# Fitting a nanobody to the helical surface of VapC

The site on the bacterial tRNA(fMet)-specific endonuclease VapC posed a mixed chemical problem. Its helices set hydrophobic side chains among charged ones, so a nanobody had to cover greasy surface without stranding charges away from water. All structures and binding outcomes described here came from computation, not measurement.

Target sequence: MKLLIDANVLLDVLQNREPHVQSSSVVWKLCETEKAKGYVSALTFANLVYIMRKELEPKKIKETLDALSLIFEFSDFNVSDLTHAAELEWDDFEDALQSVTAERVHADYIITRNVRDFTKSKVVAFTPSELIARI

Starting nanobody: QLQLVESGGGLVQPGGSLRLSCAASGFTFSDYTPAWVRQPHGKGLEYIATINWSGSKTYYSDSVKGRFTISRDNAKNTLYLQMNSLKPEDTAMYYCARLDLFDNFVSAYKGQGTQVTVSS

Residues are numbered sequentially along each chain, without an antibody numbering scheme. Each mutant was built on the current lead, initially the starting nanobody, and compared with it.

## The CDR2 region and CDR3

The first mutant combined N52M and Y59R. Binder Asn52 had hydrogen-bonded to target Glu34, and binder Tyr59 to target Lys62 and Asp66. Following these mutations, VapC was predicted to be bound less well than by the current lead. The methionine lay against target Glu34 and Leu70, while the arginine bonded to target Ser69 and touched Leu70. Losing the original polar contacts may have hurt, though neither mutation was tested alone.

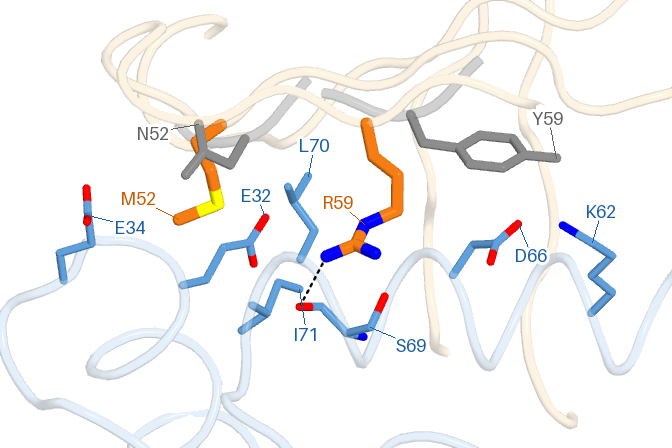
N52M and Y59R near target Glu34, Lys62, Asp66, Ser69 and Leu70, with old side chains gray, new ones orange and target residues blue. Each close-up shows one of several predicted models, with close polar atoms joined by dashes; the text follows the consensus of the predictions, so the two can differ.

F102T replaced a CDR3 phenylalanine that rested on target Val13. In predicted binding, this mutant was impaired. Threonine only grazed target Val13 and Leu14. New contacts with target Ala67 and Lys60 apparently did not make up for the lost hydrophobic cover.

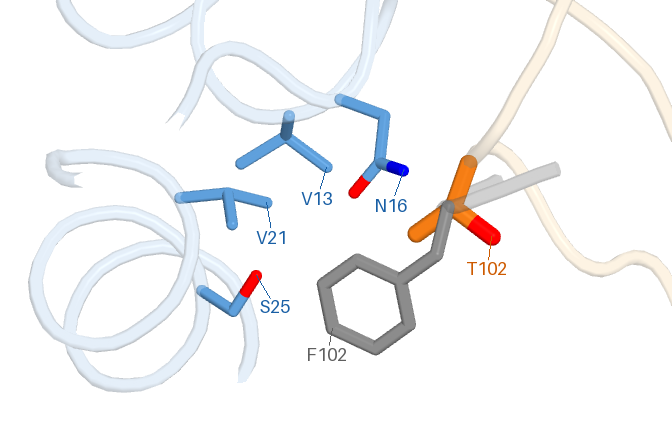
F102T among target Val13, Asn16, Val21 and Ser25.

The binder was next changed by N52P and S56G, at the asparagine bonded to target Glu34 and a serine that skimmed the same residue. What followed was a large predicted impairment. The complex could not be modelled reliably, leaving no contacts to interpret. Proline restricts a backbone and glycine loosens it, so CDR2 may have lost its shape.

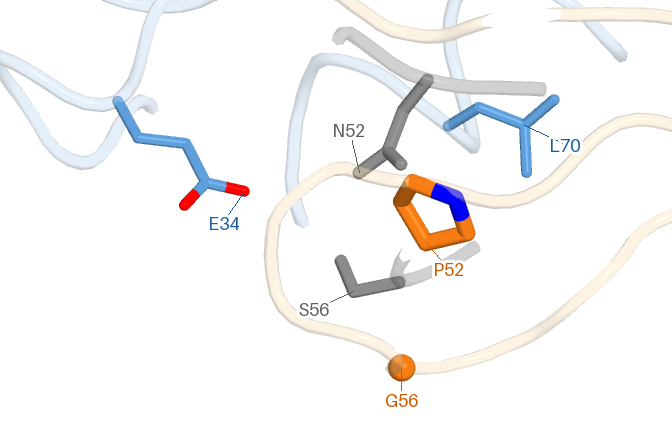
N52P and S56G with target Glu34 and Leu70.

W53K and F105Y altered two aromatic residues. Binder Trp53 had covered target Thr33 and bonded to Glu34, while binder Phe105 sat among target Leu14, Gln15, Met52 and Leu56. After these mutations, VapC was expected to be bound far less well, and no trustworthy binding geometry emerged. A hydroxyl may have been unwelcome in the largely hydrophobic pocket, but the lysine could also have been responsible.

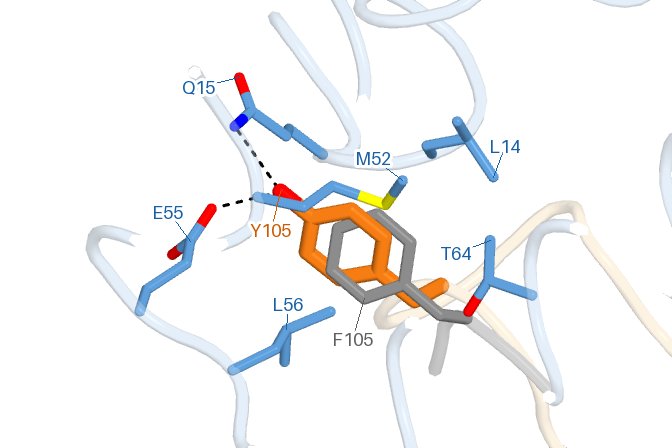
F105Y with target Leu14, Gln15, Met52 and Leu56.

K57E reversed the charge of a binder lysine lying close to the similarly charged target Lys37. Computed binding was essentially unchanged, and the mutation was not kept. The glutamate only brushed target Leu70. Binder Tyr59 lost its hydrogen bonds, while contacts appeared with target Ile71 and Glu55, so gains and losses may have cancelled.

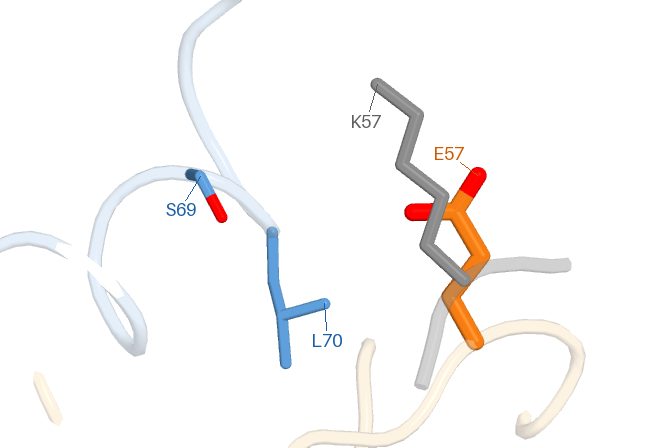
K57E beside target Ser69 and Leu70.

T50R and W53T changed binder Thr50, which touched target Leu70, and the tryptophan over target Thr33 and Glu34. The predicted result was enhanced binding, and this mutant became the current lead. Arginine kept the Leu70 contact. The new threonine lay against target Glu32 and Thr33, bonding to the Glu32 backbone. Binder Ser54 now hydrogen-bonded to target Glu34, and binder Lys57 no longer sat near target Lys37. A smaller residue at 53 may have let CDR2 settle against this acidic edge, although the credit belonged to the pair.

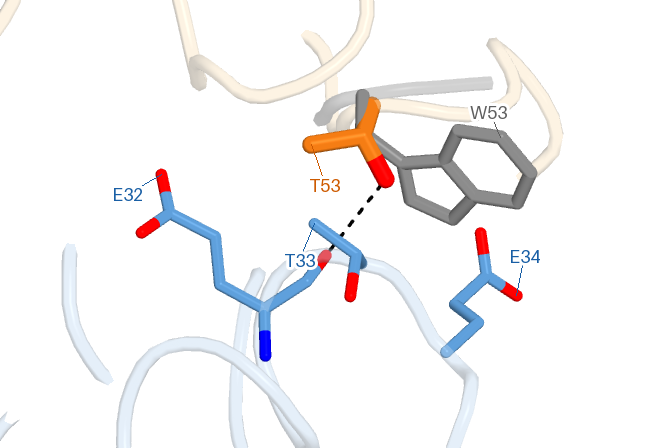
W53T beside target Glu32, Thr33 and Glu34.

## CDR3 and the surface around target Trp28

L101F enlarged a binder leucine that leaned on target Trp28. With this mutation, VapC was predicted to be bound better, and it was carried forward. The ring reached target Leu14, Ala67 and Ile71 as well as Trp28, and binder Asp103 gained a backbone hydrogen bond to target Val13. Phenylalanine probably filled a hydrophobic hollow between helices that leucine had only partly occupied.

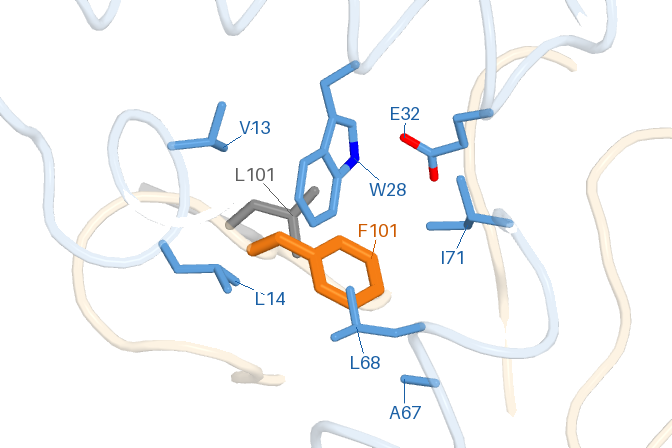
L101F among target Leu14, Trp28, Ala67 and Ile71.

Y32Q and F101I replaced binder Tyr32, which scarcely met target Lys29 and Glu32, and the newly placed ring. Modelled binding was impaired. Glutamine remained just as peripheral, while isoleucine touched target Val13 and Trp28 but missed Leu14, Ala67 and Ile71. The backbone bond from binder Asp103 also disappeared. The shorter, branched side chain at 101 seemed the likelier cause.

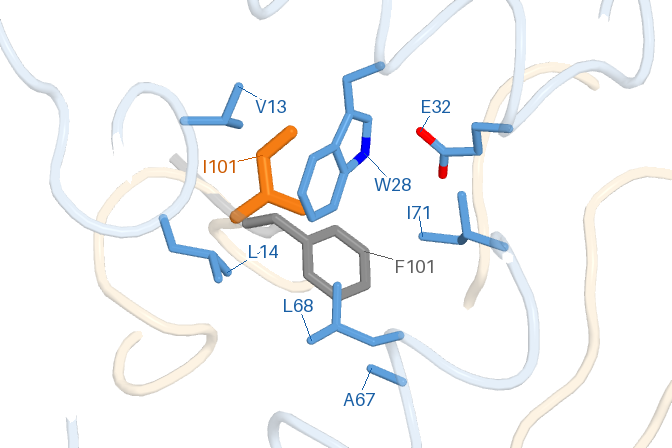
F101I with target Val13, Leu14, Trp28, Ala67 and Ile71.

F101W and D103H changed the same phenylalanine together with binder Asp103, which bonded to target Val13 and touched Asn16. A predicted loss of binding followed. Tryptophan retained target Trp28, Ala67 and Ile71 and bonded to Glu32, but gave up Leu14. Histidine found no lasting partner, and binder Asn104 lost its backbone bond to target Leu14. Either the larger ring or the histidine may have displaced the loop.

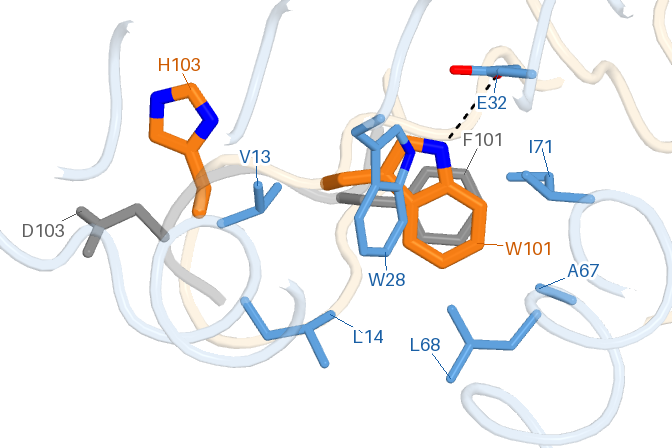
F101W and D103H near target Val13, Leu14, Trp28 and Glu32.

F102T was then paired with V106L. In the current lead, binder Phe102 lay against target Asn16 and Val21, and binder Val106 against target Glu63 and Thr64. Following both mutations, VapC was expected to be bound better, making this the current lead. Threonine made only glancing contacts, leucine kept valine's partners, and binder Arg50 gained a bond to the target Glu63 backbone. Binder Asp103 and Asn104 lost backbone bonds, so the contacts did not readily explain the gain. Since F102T alone had hurt earlier, either the leucine compensated or the ring mattered less in this altered setting.

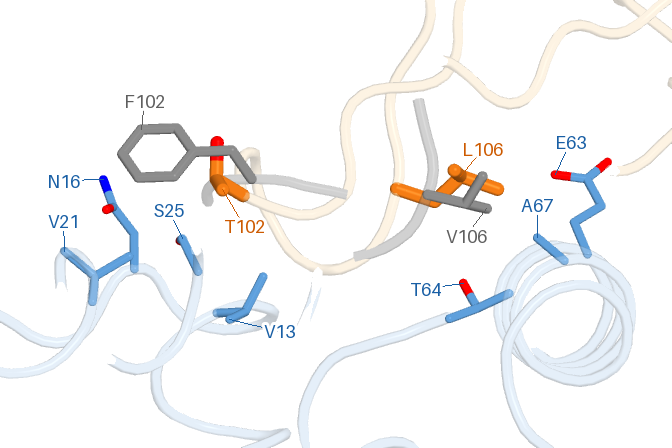
F102T and V106L with target Asn16, Val21, Glu63 and Thr64.

## The rim near target Lys29 and Leu70

D31S and K57M altered binder Asp31, which touched target Thr33 and bonded through its backbone to Lys29, and binder Lys57, which skimmed target Ser69 and Leu70. Predicted binding was about the same, and neither mutation was kept. Serine preserved the backbone bond but lost the Thr33 contact, while methionine stayed marginal. Neither side chain appeared to contribute much.

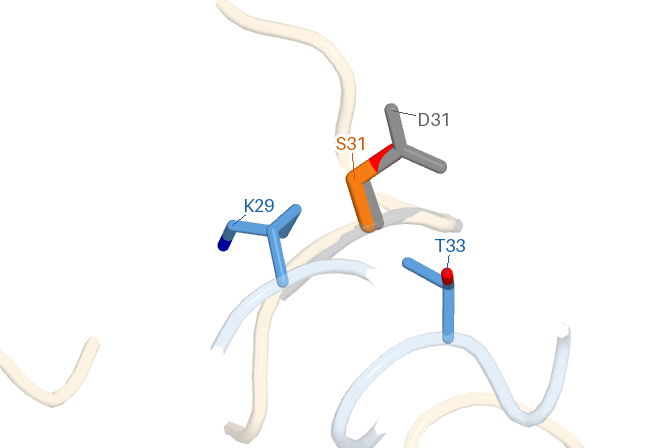
D31S beside target Lys29 and Thr33.

The binder was changed by I51L and Y59I, at residues that both grazed target Leu70, with the tyrosine also near Asp66. No net effect was computed, so the current lead stood. Leucine remained peripheral, and the new isoleucine sat more closely against target Asp66 and Leu70. Binder Arg50 lost its bond to target Glu63, perhaps offsetting that gain.

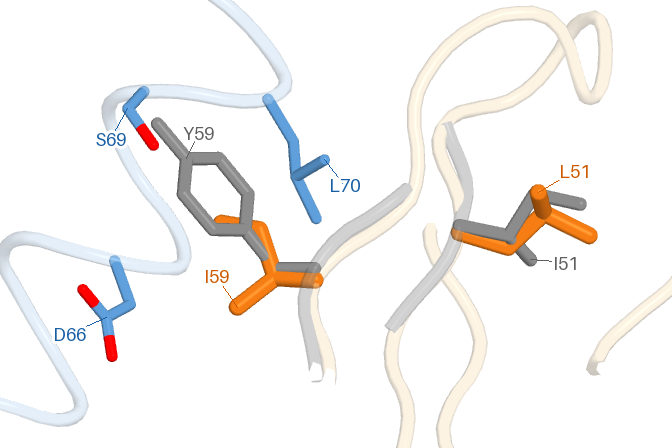
I51L and Y59I near target Asp66, Ser69 and Leu70.

Y59F removed just the hydroxyl from that loosely engaged tyrosine. VapC was predicted to be bound about as well as before, and the mutation was not retained. The ring settled against target Asp66, Ser69 and Leu70, and binder Lys57 bonded to the Ser69 backbone. The hydroxyl seemed dispensable, and extra contact here apparently added little.

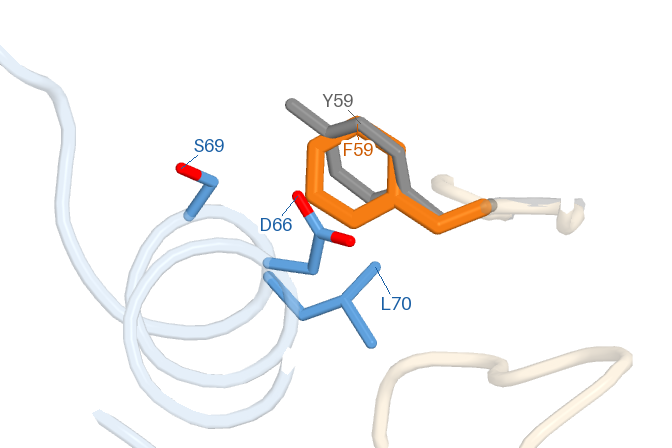
Y59F beside target Asp66, Ser69 and Leu70.

## The acidic edge and the neighbouring helix

T53H and F101Q replaced the binder threonine bonded to the target Glu32 backbone and the ring enclosed by target Leu14, Trp28, Ala67, Leu68 and Ile71. In the model, binding was impaired. Histidine bonded to target Glu34 while binder Ser54 lost its bonds there, resembling the earlier arrangement with tryptophan. Glutamine reached only target Val13 and Trp28. Both bulk at the acidic edge and a polar amide in the hydrophobic hollow were plausible costs.

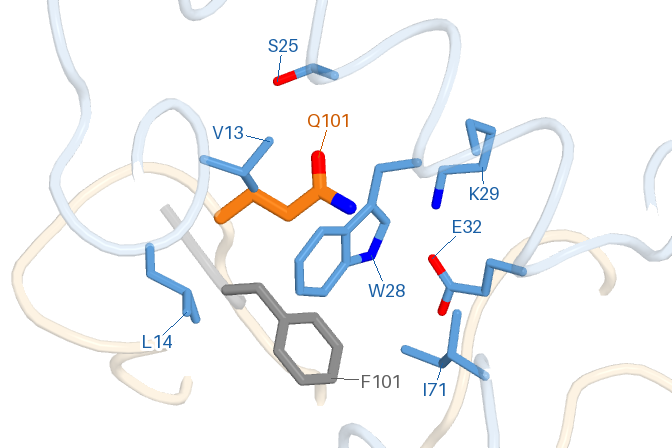
F101Q among target Val13, Leu14, Trp28 and Ile71.

S54N and T102W changed the binder serine bonded to target Glu34 and the threonine lying lightly over target Val13, Asn16, Val21 and Ser25. Weaker predicted binding followed. Asparagine hardly reached Glu34. Tryptophan bonded to Asn16 and covered Val21, and the CDR3 backbone bonds from binder Asp103 and Asn104 returned. Losing the serine's hydrogen bonds may have outweighed these gains.

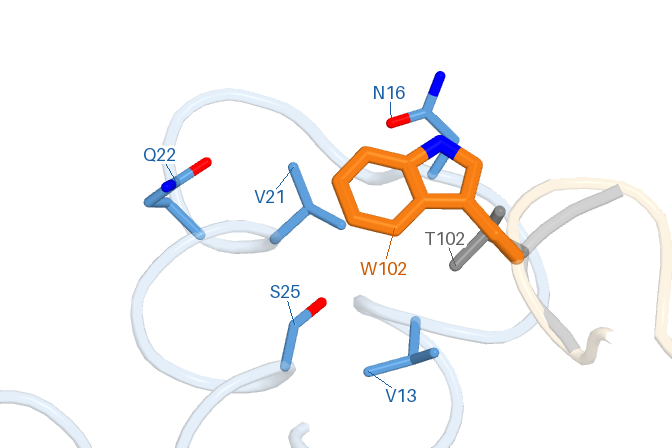
T102W with target Val13, Asn16, Val21 and Ser25.

## The whole interface

The best design carried T50R, W53T, L101F, F102T and V106L. It was predicted to bind far better than the starting nanobody, with a confidently modelled interface.

Final nanobody: QLQLVESGGGLVQPGGSLRLSCAASGFTFSDYTPAWVRQPHGKGLEYIARINTSGSKTYYSDSVKGRFTISRDNAKNTLYLQMNSLKPEDTAMYYCARLDFTDNFLSAYKGQGTQVTVSS

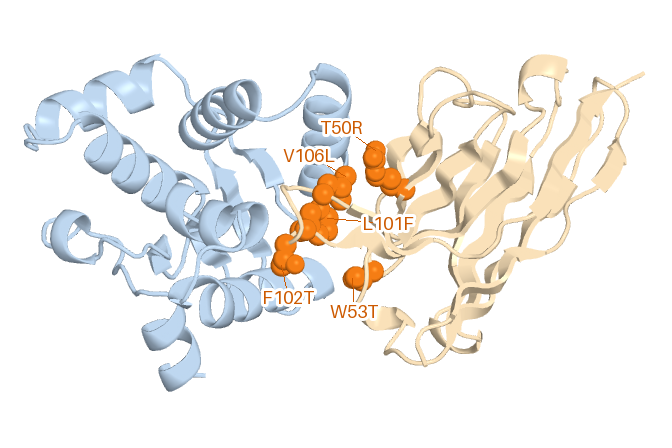
The final complex, with VapC pale blue, the nanobody pale orange and side chains that differ from the start as orange spheres.

The predictions favored hydrophobic anchors in CDR3. The clearest was binder Phe101 in the hollow around target Trp28. Binder Phe105 sat among target Leu14, Met52 and Leu56, with binder Leu106 alongside on target Glu63 and Thr64. At the acidic edge, the favored design used small hydroxyl-bearing residues, binder Thr53 and Ser54, to hydrogen-bond to target Glu32 and Glu34. Binder Thr33 also bonded to Glu32, and binder Arg50 formed a salt bridge with target Asp66.

Binder positions 31, 51 and 57 tolerated the substitutions tried, 59 accepted hydrophobic replacements, and the preference at 102 seemed to depend on accompanying mutations. Although the evidence came from paired mutations, the predictions argued against isoleucine, tryptophan or glutamine at 101, bulkier residues at 53 and 54, and methionine at 52 with arginine at 59. They weighed most heavily against proline at 52 with glycine at 56, and lysine at 53 with tyrosine at 105.